Researcher: The target is a zinc finger Ran-binding domain-containing protein from Methylocaldum, possibly just one domain of it.

Target sequence: MSLVECKACGHRNYEKLFKCRKCGTLTRFGTEKQQLRRFALGVALIIAELMLLKNPTKEDHFRKALELERIPSSFTVEHDLELYDYHDYYLFSALSVGRQGHKTLLTFGFLSLVI

Starting minibinder sequence: HEEEEEEEERRRRLERRIEEFSAEVDEDVDELLEMMASPDANSPAGKARIIKKAMNIKLKLEFLAVLADKAGDDEKIEEVEALMEMVEEIIAAA

Predicted complex (target, then binder):
């Protein structure tokens, strides 16, 4: 078990403590770990923003569903659109079909991709 | 009078659309059966194509069931459900 001195007060602490037990100052380990956590949070926020901006639209889902032959080729916007269910969940989206209580997933969308 | 004519027009349009989609599904089922009869149907690639086709037909049948339910066409619903069972058996067997 290795001990290191607190640079603020001189108290000897276990090298992997986050904060000095005596004065509460961040240790070297605590400082490095906090910087890593802040970087990870920044990356996560950037990914979340991209997922929000690149979330496929209802049109993207229908276009892909037609391409994949998952809906009839004679599908029309005027009569058939409302019979399908599009849900925008902000970071991703889904298109489904079915009778009440028995909905089946047609396509799933995220990051400008529809599958 | 006018409300009755609009409802009758809506009903006829719904029936025509059910016929159109039923015909498309019937063609897709014929294609599926041809794929199953082909020489490469038992290959990994052939099985994958059969499963994909069957799953796509299943999704179109789900839509046809919605349309038939809206029309109150219980006979069509029974036909759709029978086709759904057939397609699900094909998926399970592959």
């Amino acid at each position: 078990m290795s001990l290191v001195e607190c640079k603020a007060c001189g108290h000897r602490n276990y090298e992997k403590l986050f904060k000095c037990r005596k004065c509460g100052t961040l240790t070297r380990f605590g400082t490095e770990k906090q910087q890593l956590r802040r970087f990870a949070l920044g990356v996560a926020l950037i990914i979340a923003e991209l997922m929000l901006l690149k979330n496929p639209t209802k049109e993207d889902h229908f276009r892909k569903a037609l391409e994949l032959e998952r809906i009839p080729s004679s599908f029309t916007v005027e009569h058939d659109l409302e019979l399908y269910d599009y849900h925008d969940y902000y970071l991703f989206s889904a298109l489904s079909v079915g009778r009440q209580g028995h909905k089946t997933l047609l396509t799933f969308g995220f990051l400008s991709l529809v599958i | 009078h006018e409300e009755e004519e609009e409802e009758e027009e809506r009903r006829r349009r719904l029936e025509r659309r059910i016929e159109e989609f039923s015909a498309e599904v019937d063609e897709d089922v014929d294609e599926l059966l041809e794929m199953m009869a082909s020489p490469d149907a038992n290959s990994p690639a052939g099985k994958a194509r059969i499963i994909k086709k069957a799953m796509n037909i299943k999704l179109k049948l789900e839509f046809l069931a919605v349309l038939a339910d809206k029309a109150g066409d219980d006979e069509k619903i029974e036909e759709v459900e029978a086709l759904m069972e057939m397609v699900e058996e094909i998926i399970a067997a592959a």

Modeller: All structures and binding outcomes here are computational estimates, and none has been measured.

Researcher: Verdict on changing the binder's E to A at position 24, K to P at 60 and I to V at 77?

Modeller: Predicted to be severely detrimental, with no reliable bound arrangement. Binder E24 normally hydrogen-bonds to target S73, and binder K60 rests against target I71 and P72, while binder I77 only grazes target R99. Alanine cannot make those side-chain bonds and proline may disrupt helix 2, but their effects cannot be separated. The starting design remains the template.

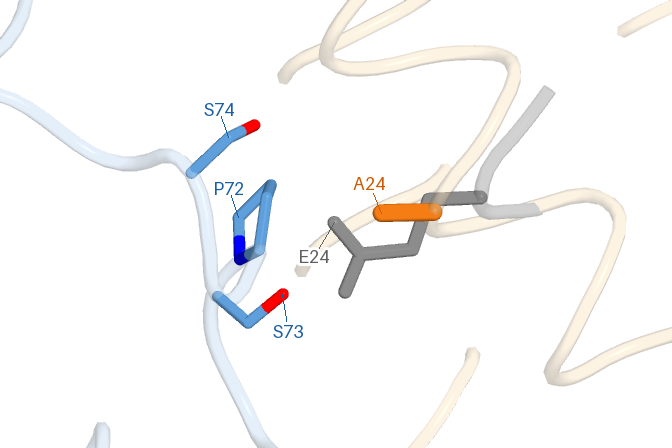
E to A at binder position 24, overlaid on the earlier pose near target P72, S73 and S74, with the old side chain gray, the new one orange and the target blue. Here and below, any dashes link polar atoms that lie close in one sampled model; the description keeps to bonds found in a majority of the models.

Researcher: Does S to M at position 22 loosen the binder's hold?

Modeller: No, the predicted hold is about the same. Neither side chain at this helix 1 position makes lasting contact with the target. Binder R13 leaves target H79 at no apparent cost. The template stays.

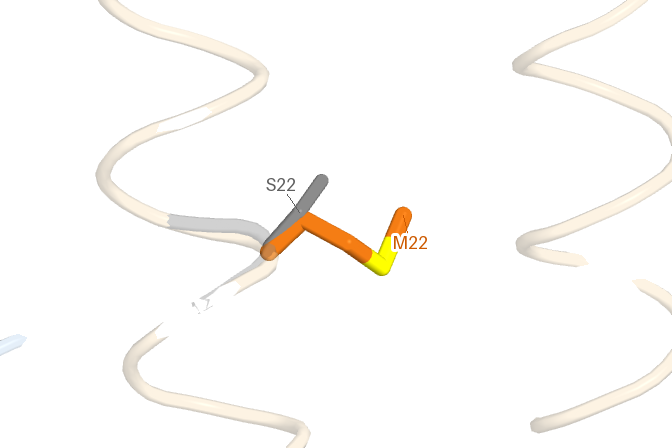
S to M at binder position 22, with no target residue close enough to draw.

Researcher: If I drop the candidate with M to I at position 84 and E to A at 85, do I miss a better binder?

Modeller: Yes, it is predicted to bind better and becomes the template. Both positions lie in helix 3 without steady target contact, and the only interface change is that binder F21 leaves target D80. The contacts don't explain the gain.

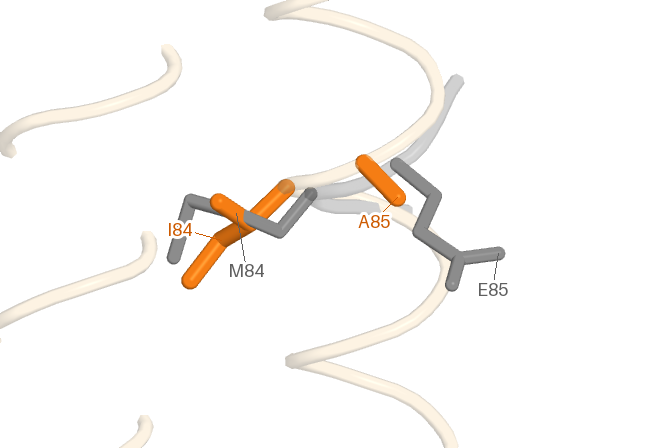
M to I at binder position 84 and E to A at 85, with no target residue within drawing range.

Researcher: Does the candidate with R to Q at position 13 and L to I at 59 bind more tightly than the template?

Modeller: No, predicted binding is far weaker, with no dependable placement on the target. In the template, binder R13 touches target H79, and binder L59 sits against target R70, T104 and L106. Glutamine removes a charge, and isoleucine branches closer to the backbone, which may fit poorly. Either could be responsible, and neither carries forward.

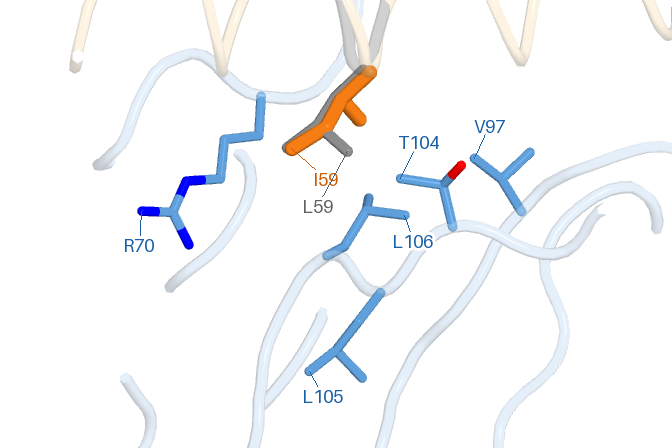
L to I at binder position 59, near target R70, T104 and L106.

Researcher: What is the verdict on R to D at position 17?

Modeller: Strongly detrimental in the prediction, which finds no convincing complex. Binder R17, on helix 1, forms a salt bridge with target D80. Aspartate would put one negative charge near another, probably replacing attraction with repulsion. The template keeps arginine.

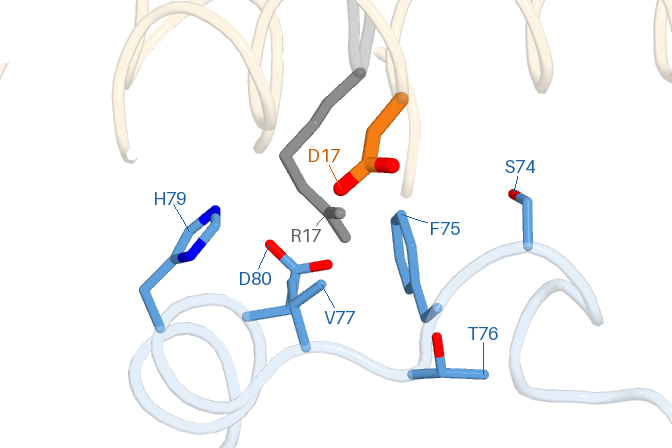
R to D at binder position 17, near target S74, H79 and D80.

Researcher: Does R to Y at position 17 reduce the hold?

Modeller: Yes, the expected hold drops sharply, again without a trustworthy bound structure. Tyrosine is large and can hydrogen-bond, but cannot form the salt bridge to target D80. Since a neutral replacement also fares badly, the positive charge itself seems to matter. The template is unchanged.

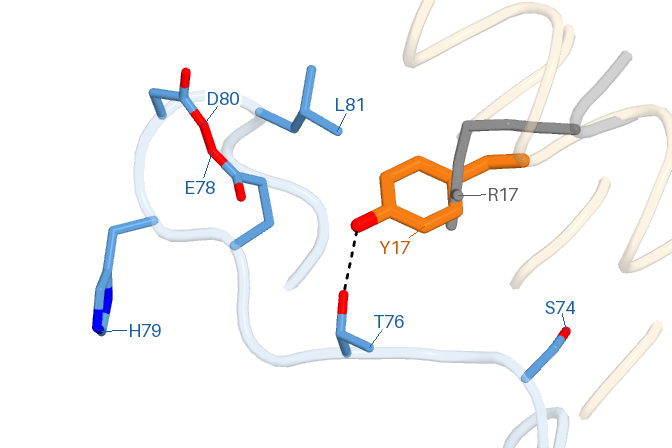
R to Y at binder position 17, near target S74, H79 and D80.

Researcher: Would leaving out F to T at position 63 mean missing a better binder?

Modeller: Yes, predicted binding improves, and this becomes the template. Binder F63, on helix 2, lies against target P72, D80, L83, Y84 and V97. Threonine keeps P72 and Y84 and adds a hydrogen bond to Y84. Binder K60 also gains target E69 and binder K70 gains target L83, while binder L59 and V66 lose target T104 and R99, respectively. A small polar side chain may suit this partly polar site better than a bulky ring.

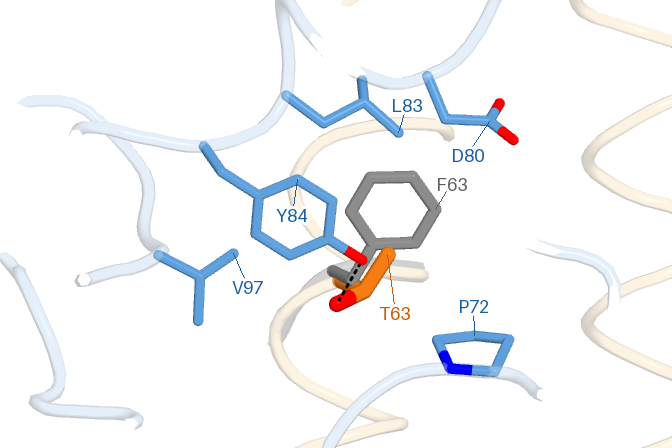
F to T at binder position 63, among target P72, D80, L83, Y84 and V97.

Researcher: Is binding tighter with E to V at position 24 and L to Q at 59?

Modeller: No, it is predicted to be much weaker, so the template stands. Binder V24 still touches target P72 but loses the hydrogen bonds to target S73 and its backbone. Binder Q59 keeps target R70 and L106, though it is more polar than leucine, and binder F21 picks up target F75. The missing hydrogen bonds are a plausible cause, but the glutamine may contribute.

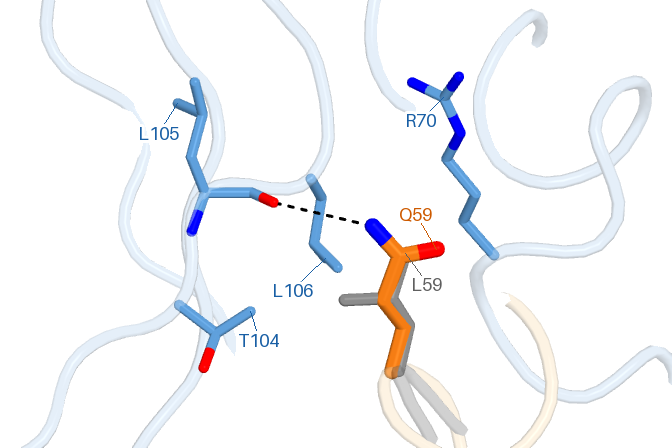
L to Q at binder position 59, near target R70, T104 and L106.

Researcher: Your verdict on E to H at position 2, F to A at 21 and D to P at 74?

Modeller: Beneficial by prediction, and all three enter the template. Binder positions 2 and 74 have no steady target contact. At binder position 21, phenylalanine touches target P72, S74 and D80, whereas alanine touches only P72. Binder R17 and T63 now reach target F75, and binder E20 hydrogen-bonds to target S74 as R17 loses its bond to that residue's backbone. Removing the ring may let the target loop settle differently, though no substitution can be credited alone.

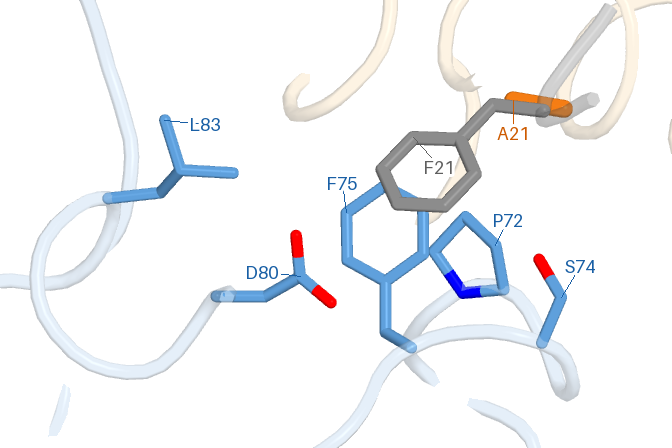
F to A at binder position 21, near target P72, S74, F75 and D80.

Researcher: Does E to Q at position 75 weaken the hold?

Modeller: No, the computed hold is essentially unaffected. The substitution removes a negative charge from helix 3, where neither residue engages the target steadily. The template keeps glutamate.

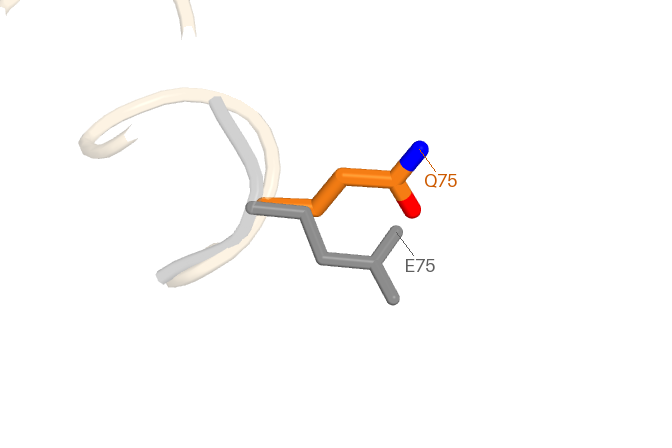
E to Q at binder position 75, with no target residue near enough to show.

Researcher: Suppose I drop A to G at position 41, T to Q at 63 and D to E at 69. Am I missing a better binder?

Modeller: No, predicted binding declines, and the template holds. Binder Q63 keeps the hydrogen bond to target Y84 and adds one to the backbone of target R70, but trades target P72 and F75 for I71 and V97. Binder E20 loses its bond to target S74. Binder position 69 still touches target R99, and position 41, in a loop, stays clear of the target. Glutamine may fit less well despite its extra bond, but its effect isn't isolated.

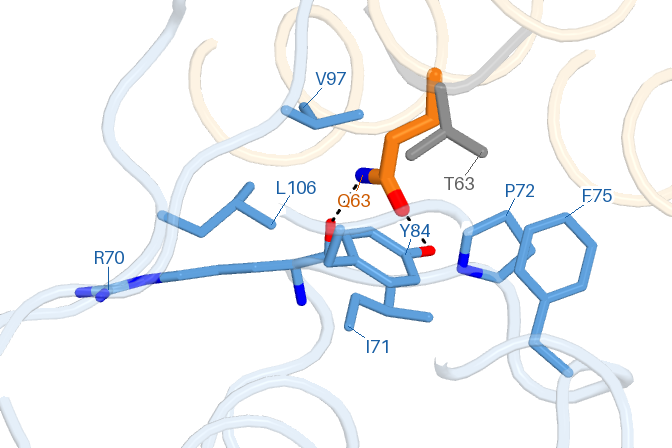
T to Q at binder position 63, near target R70, P72, F75 and Y84.

Researcher: Does K to A at position 60 bind more tightly than the template?

Modeller: No, modelled binding is far weaker, and no reliable complex emerges. Binder K60 lies along target E69, I71 and P72. Alanine suits a helix, so the likely cause is losing lysine's long side chain against that loop, and perhaps its charge near E69. Lysine stays.

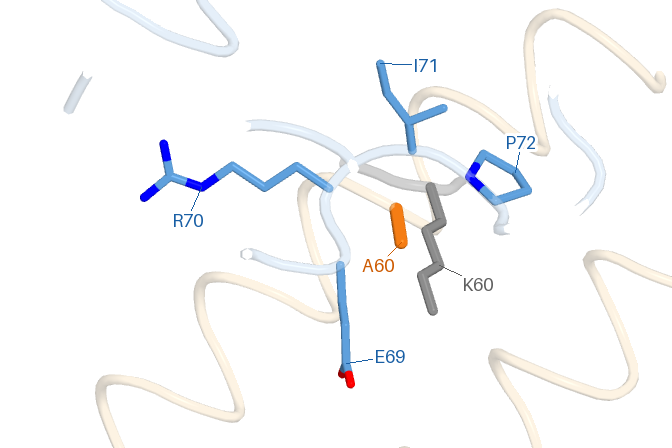
K to A at binder position 60, beside target E69, R70, I71 and P72.

Researcher: Verdict on K to R at position 70, I to L at 77 and E to D at 81?

Modeller: Predicted to be neutral. Binder R70 keeps lysine's contact with target L83 and adds a salt bridge to target E82. Binder L77 meets target R99 more fully than isoleucine does, and binder D81 preserves the salt bridge to it. These additions bring no clear net gain, so the template is retained.

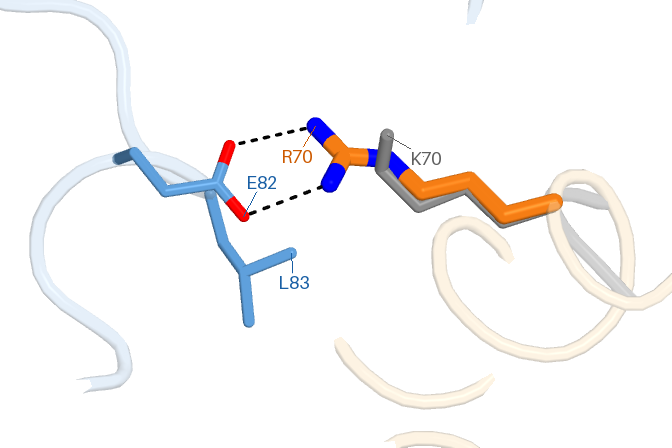
K to R at binder position 70, beside target E82 and L83.

Researcher: Is the hold reduced by L to M at position 59, L to A at 67 and K to R at 70?

Modeller: No, the expected hold is similar. Binder M59 keeps target R70 and L106, as a flexible nonpolar stand-in for leucine might. Binder positions 67 and 70 both leave target L83, with the alanine touching target F75 and the arginine pairing with target E82. Binder R17 regains a hydrogen bond with target S74 while binder E20 loses one. Gains and losses may cancel, and the template stays.

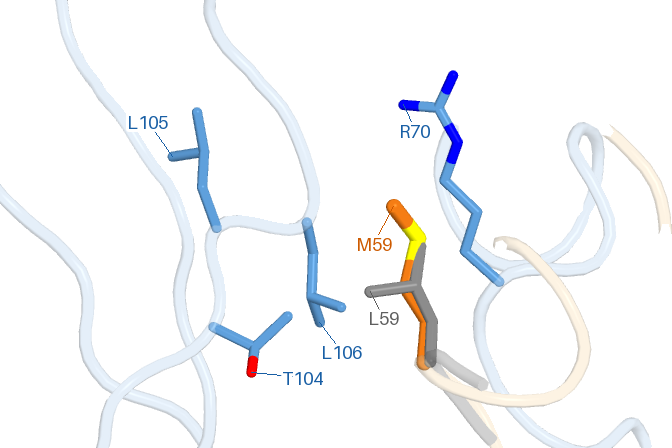
L to M at binder position 59, near target R70, T104 and L106.

Researcher: If E to R at position 27 comes off the panel, do I lose a better binder?

Modeller: No, it is predicted to bind about the same. Neither residue at this helix 1 position has lasting target contact, which probably explains why reversing the charge matters so little. It isn't carried forward.

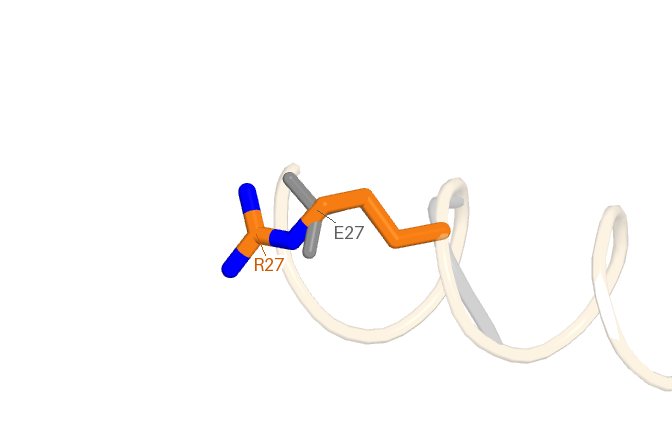
E to R at binder position 27, with no target residue close enough to appear.

Researcher: Do E to A at position 78 and E to D at 81 give tighter binding?

Modeller: No, computed binding is essentially unchanged, as is the template. Binder position 78 stays out of the interface, and the shorter acid at 81 still pairs with target R99. New contacts from binder A65 to target R99 and binder L67 to target F75 bring no evident benefit.

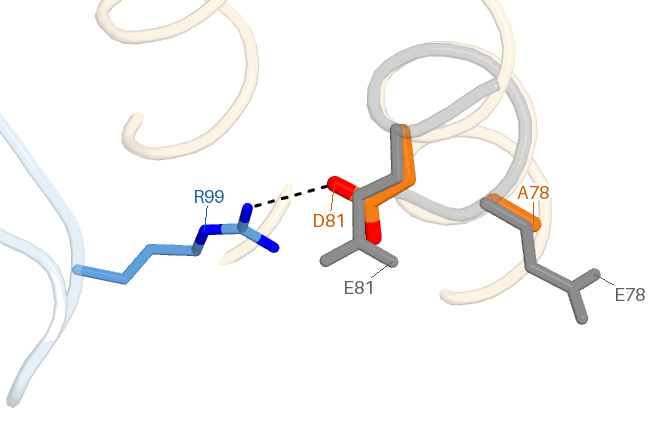
E to A at binder position 78 and E to D at 81, with target R99.

Researcher: And the verdict on R to K at position 17?

Modeller: Neutral in the prediction. Like arginine, lysine rests against target F75 and D80 and forms the salt bridge with D80, although binder E20 loses its bond to target S74. Set against aspartate and tyrosine, this suggests that a long, positive side chain is what counts. The template keeps R17.

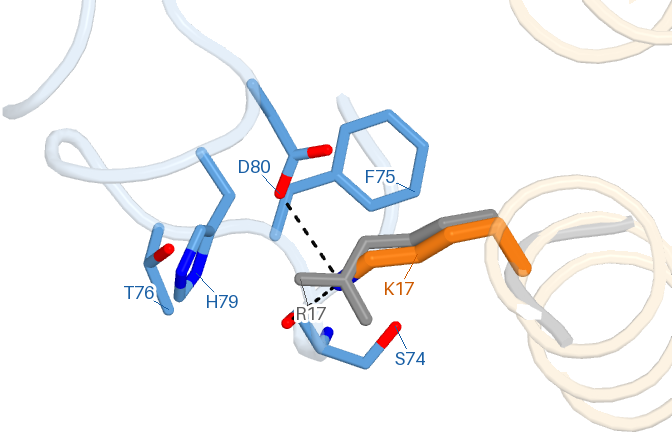
R to K at binder position 17, near target S74, F75 and D80.

Researcher: Does D to G at position 69 lessen the hold?

Modeller: No, the modelled hold is about equal. Binder D69, on helix 2, touches target R99 without forming a salt bridge, and glycine gives up that contact. It appears dispensable, but removing it gains nothing, so the template is unchanged.

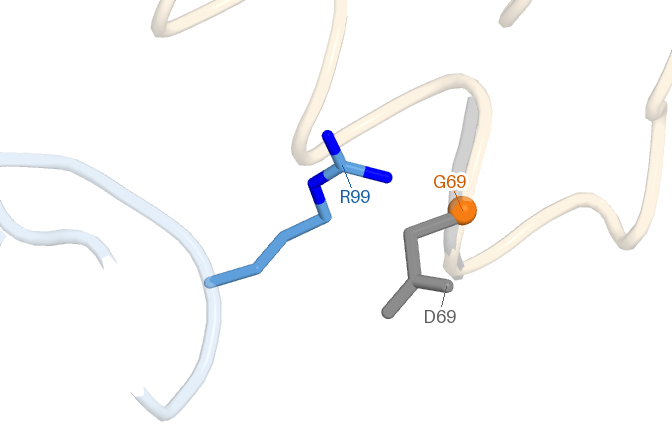
D to G at binder position 69, near target R99.

Researcher: Would dropping E to D at position 81, on its own, mean missing a better binder?

Modeller: No, predicted binding is about the same, and the template stands. The salt bridge to target R99 survives, and binder A65 and L67 again pick up target R99 and F75, respectively. Either acid seems able to reach the flexible arginine.

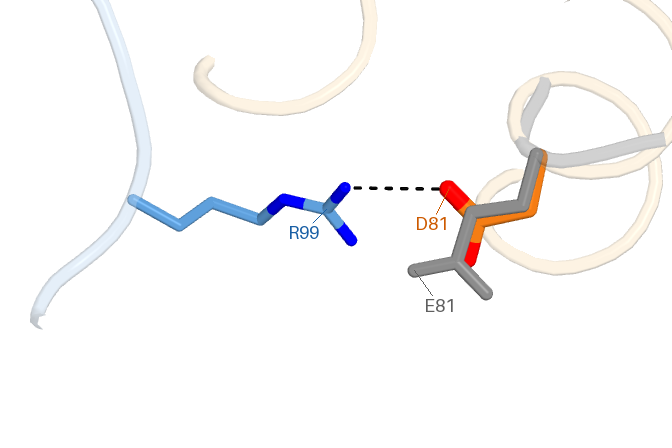
E to D at binder position 81, beside target R99.

Researcher: Which design is best overall?

Modeller: The current template, predicted to bind far better than the start, with a confidently modelled interface. It carries E to H at position 2, F to A at 21, F to T at 63, D to P at 74, M to I at 84 and E to A at 85.

Final sequence: HHEEEEEEERRRRLERRIEEASAEVDEDVDELLEMMASPDANSPAGKARIIKKAMNIKLKLETLAVLADKAGDPEKIEEVEALIAMVEEIIAAA

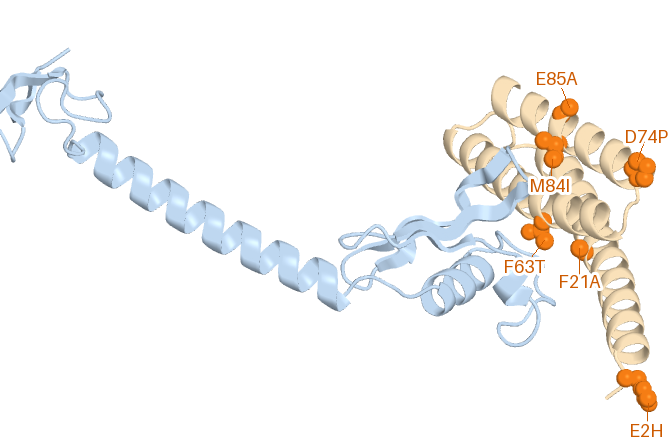
The final complex, with the target pale blue, the binder pale orange and side chains that differ from the start as orange spheres.

Researcher: What does this target want from a binder?

Modeller: The predictions favor two helices gripping the target loop from E69 to F75 and nearby D80 and Y84. The clearest preferences, from single substitutions, are arginine or lysine at binder position 17 for target D80, lysine at 60 along target E69, I71 and P72, and threonine over phenylalanine at 63, hydrogen-bonding to target Y84.

Less certainly, they favor glutamate at binder position 24 for target S73, alanine at 21 against target P72, and leucine or methionine at 59 against target R70 and L106. Either acid at binder position 81 pairs with target R99, though no candidate removes that charge.

The predictions argue against losing the positive charge at binder position 17 or trimming 60 to alanine. Proline at 60, alanine or valine at 24, isoleucine or glutamine at 59, and glutamine at 13 or 63 are also suspect, although each appears only alongside other substitutions. Extra contacts around target E82 and R99 bring no clear predicted gain.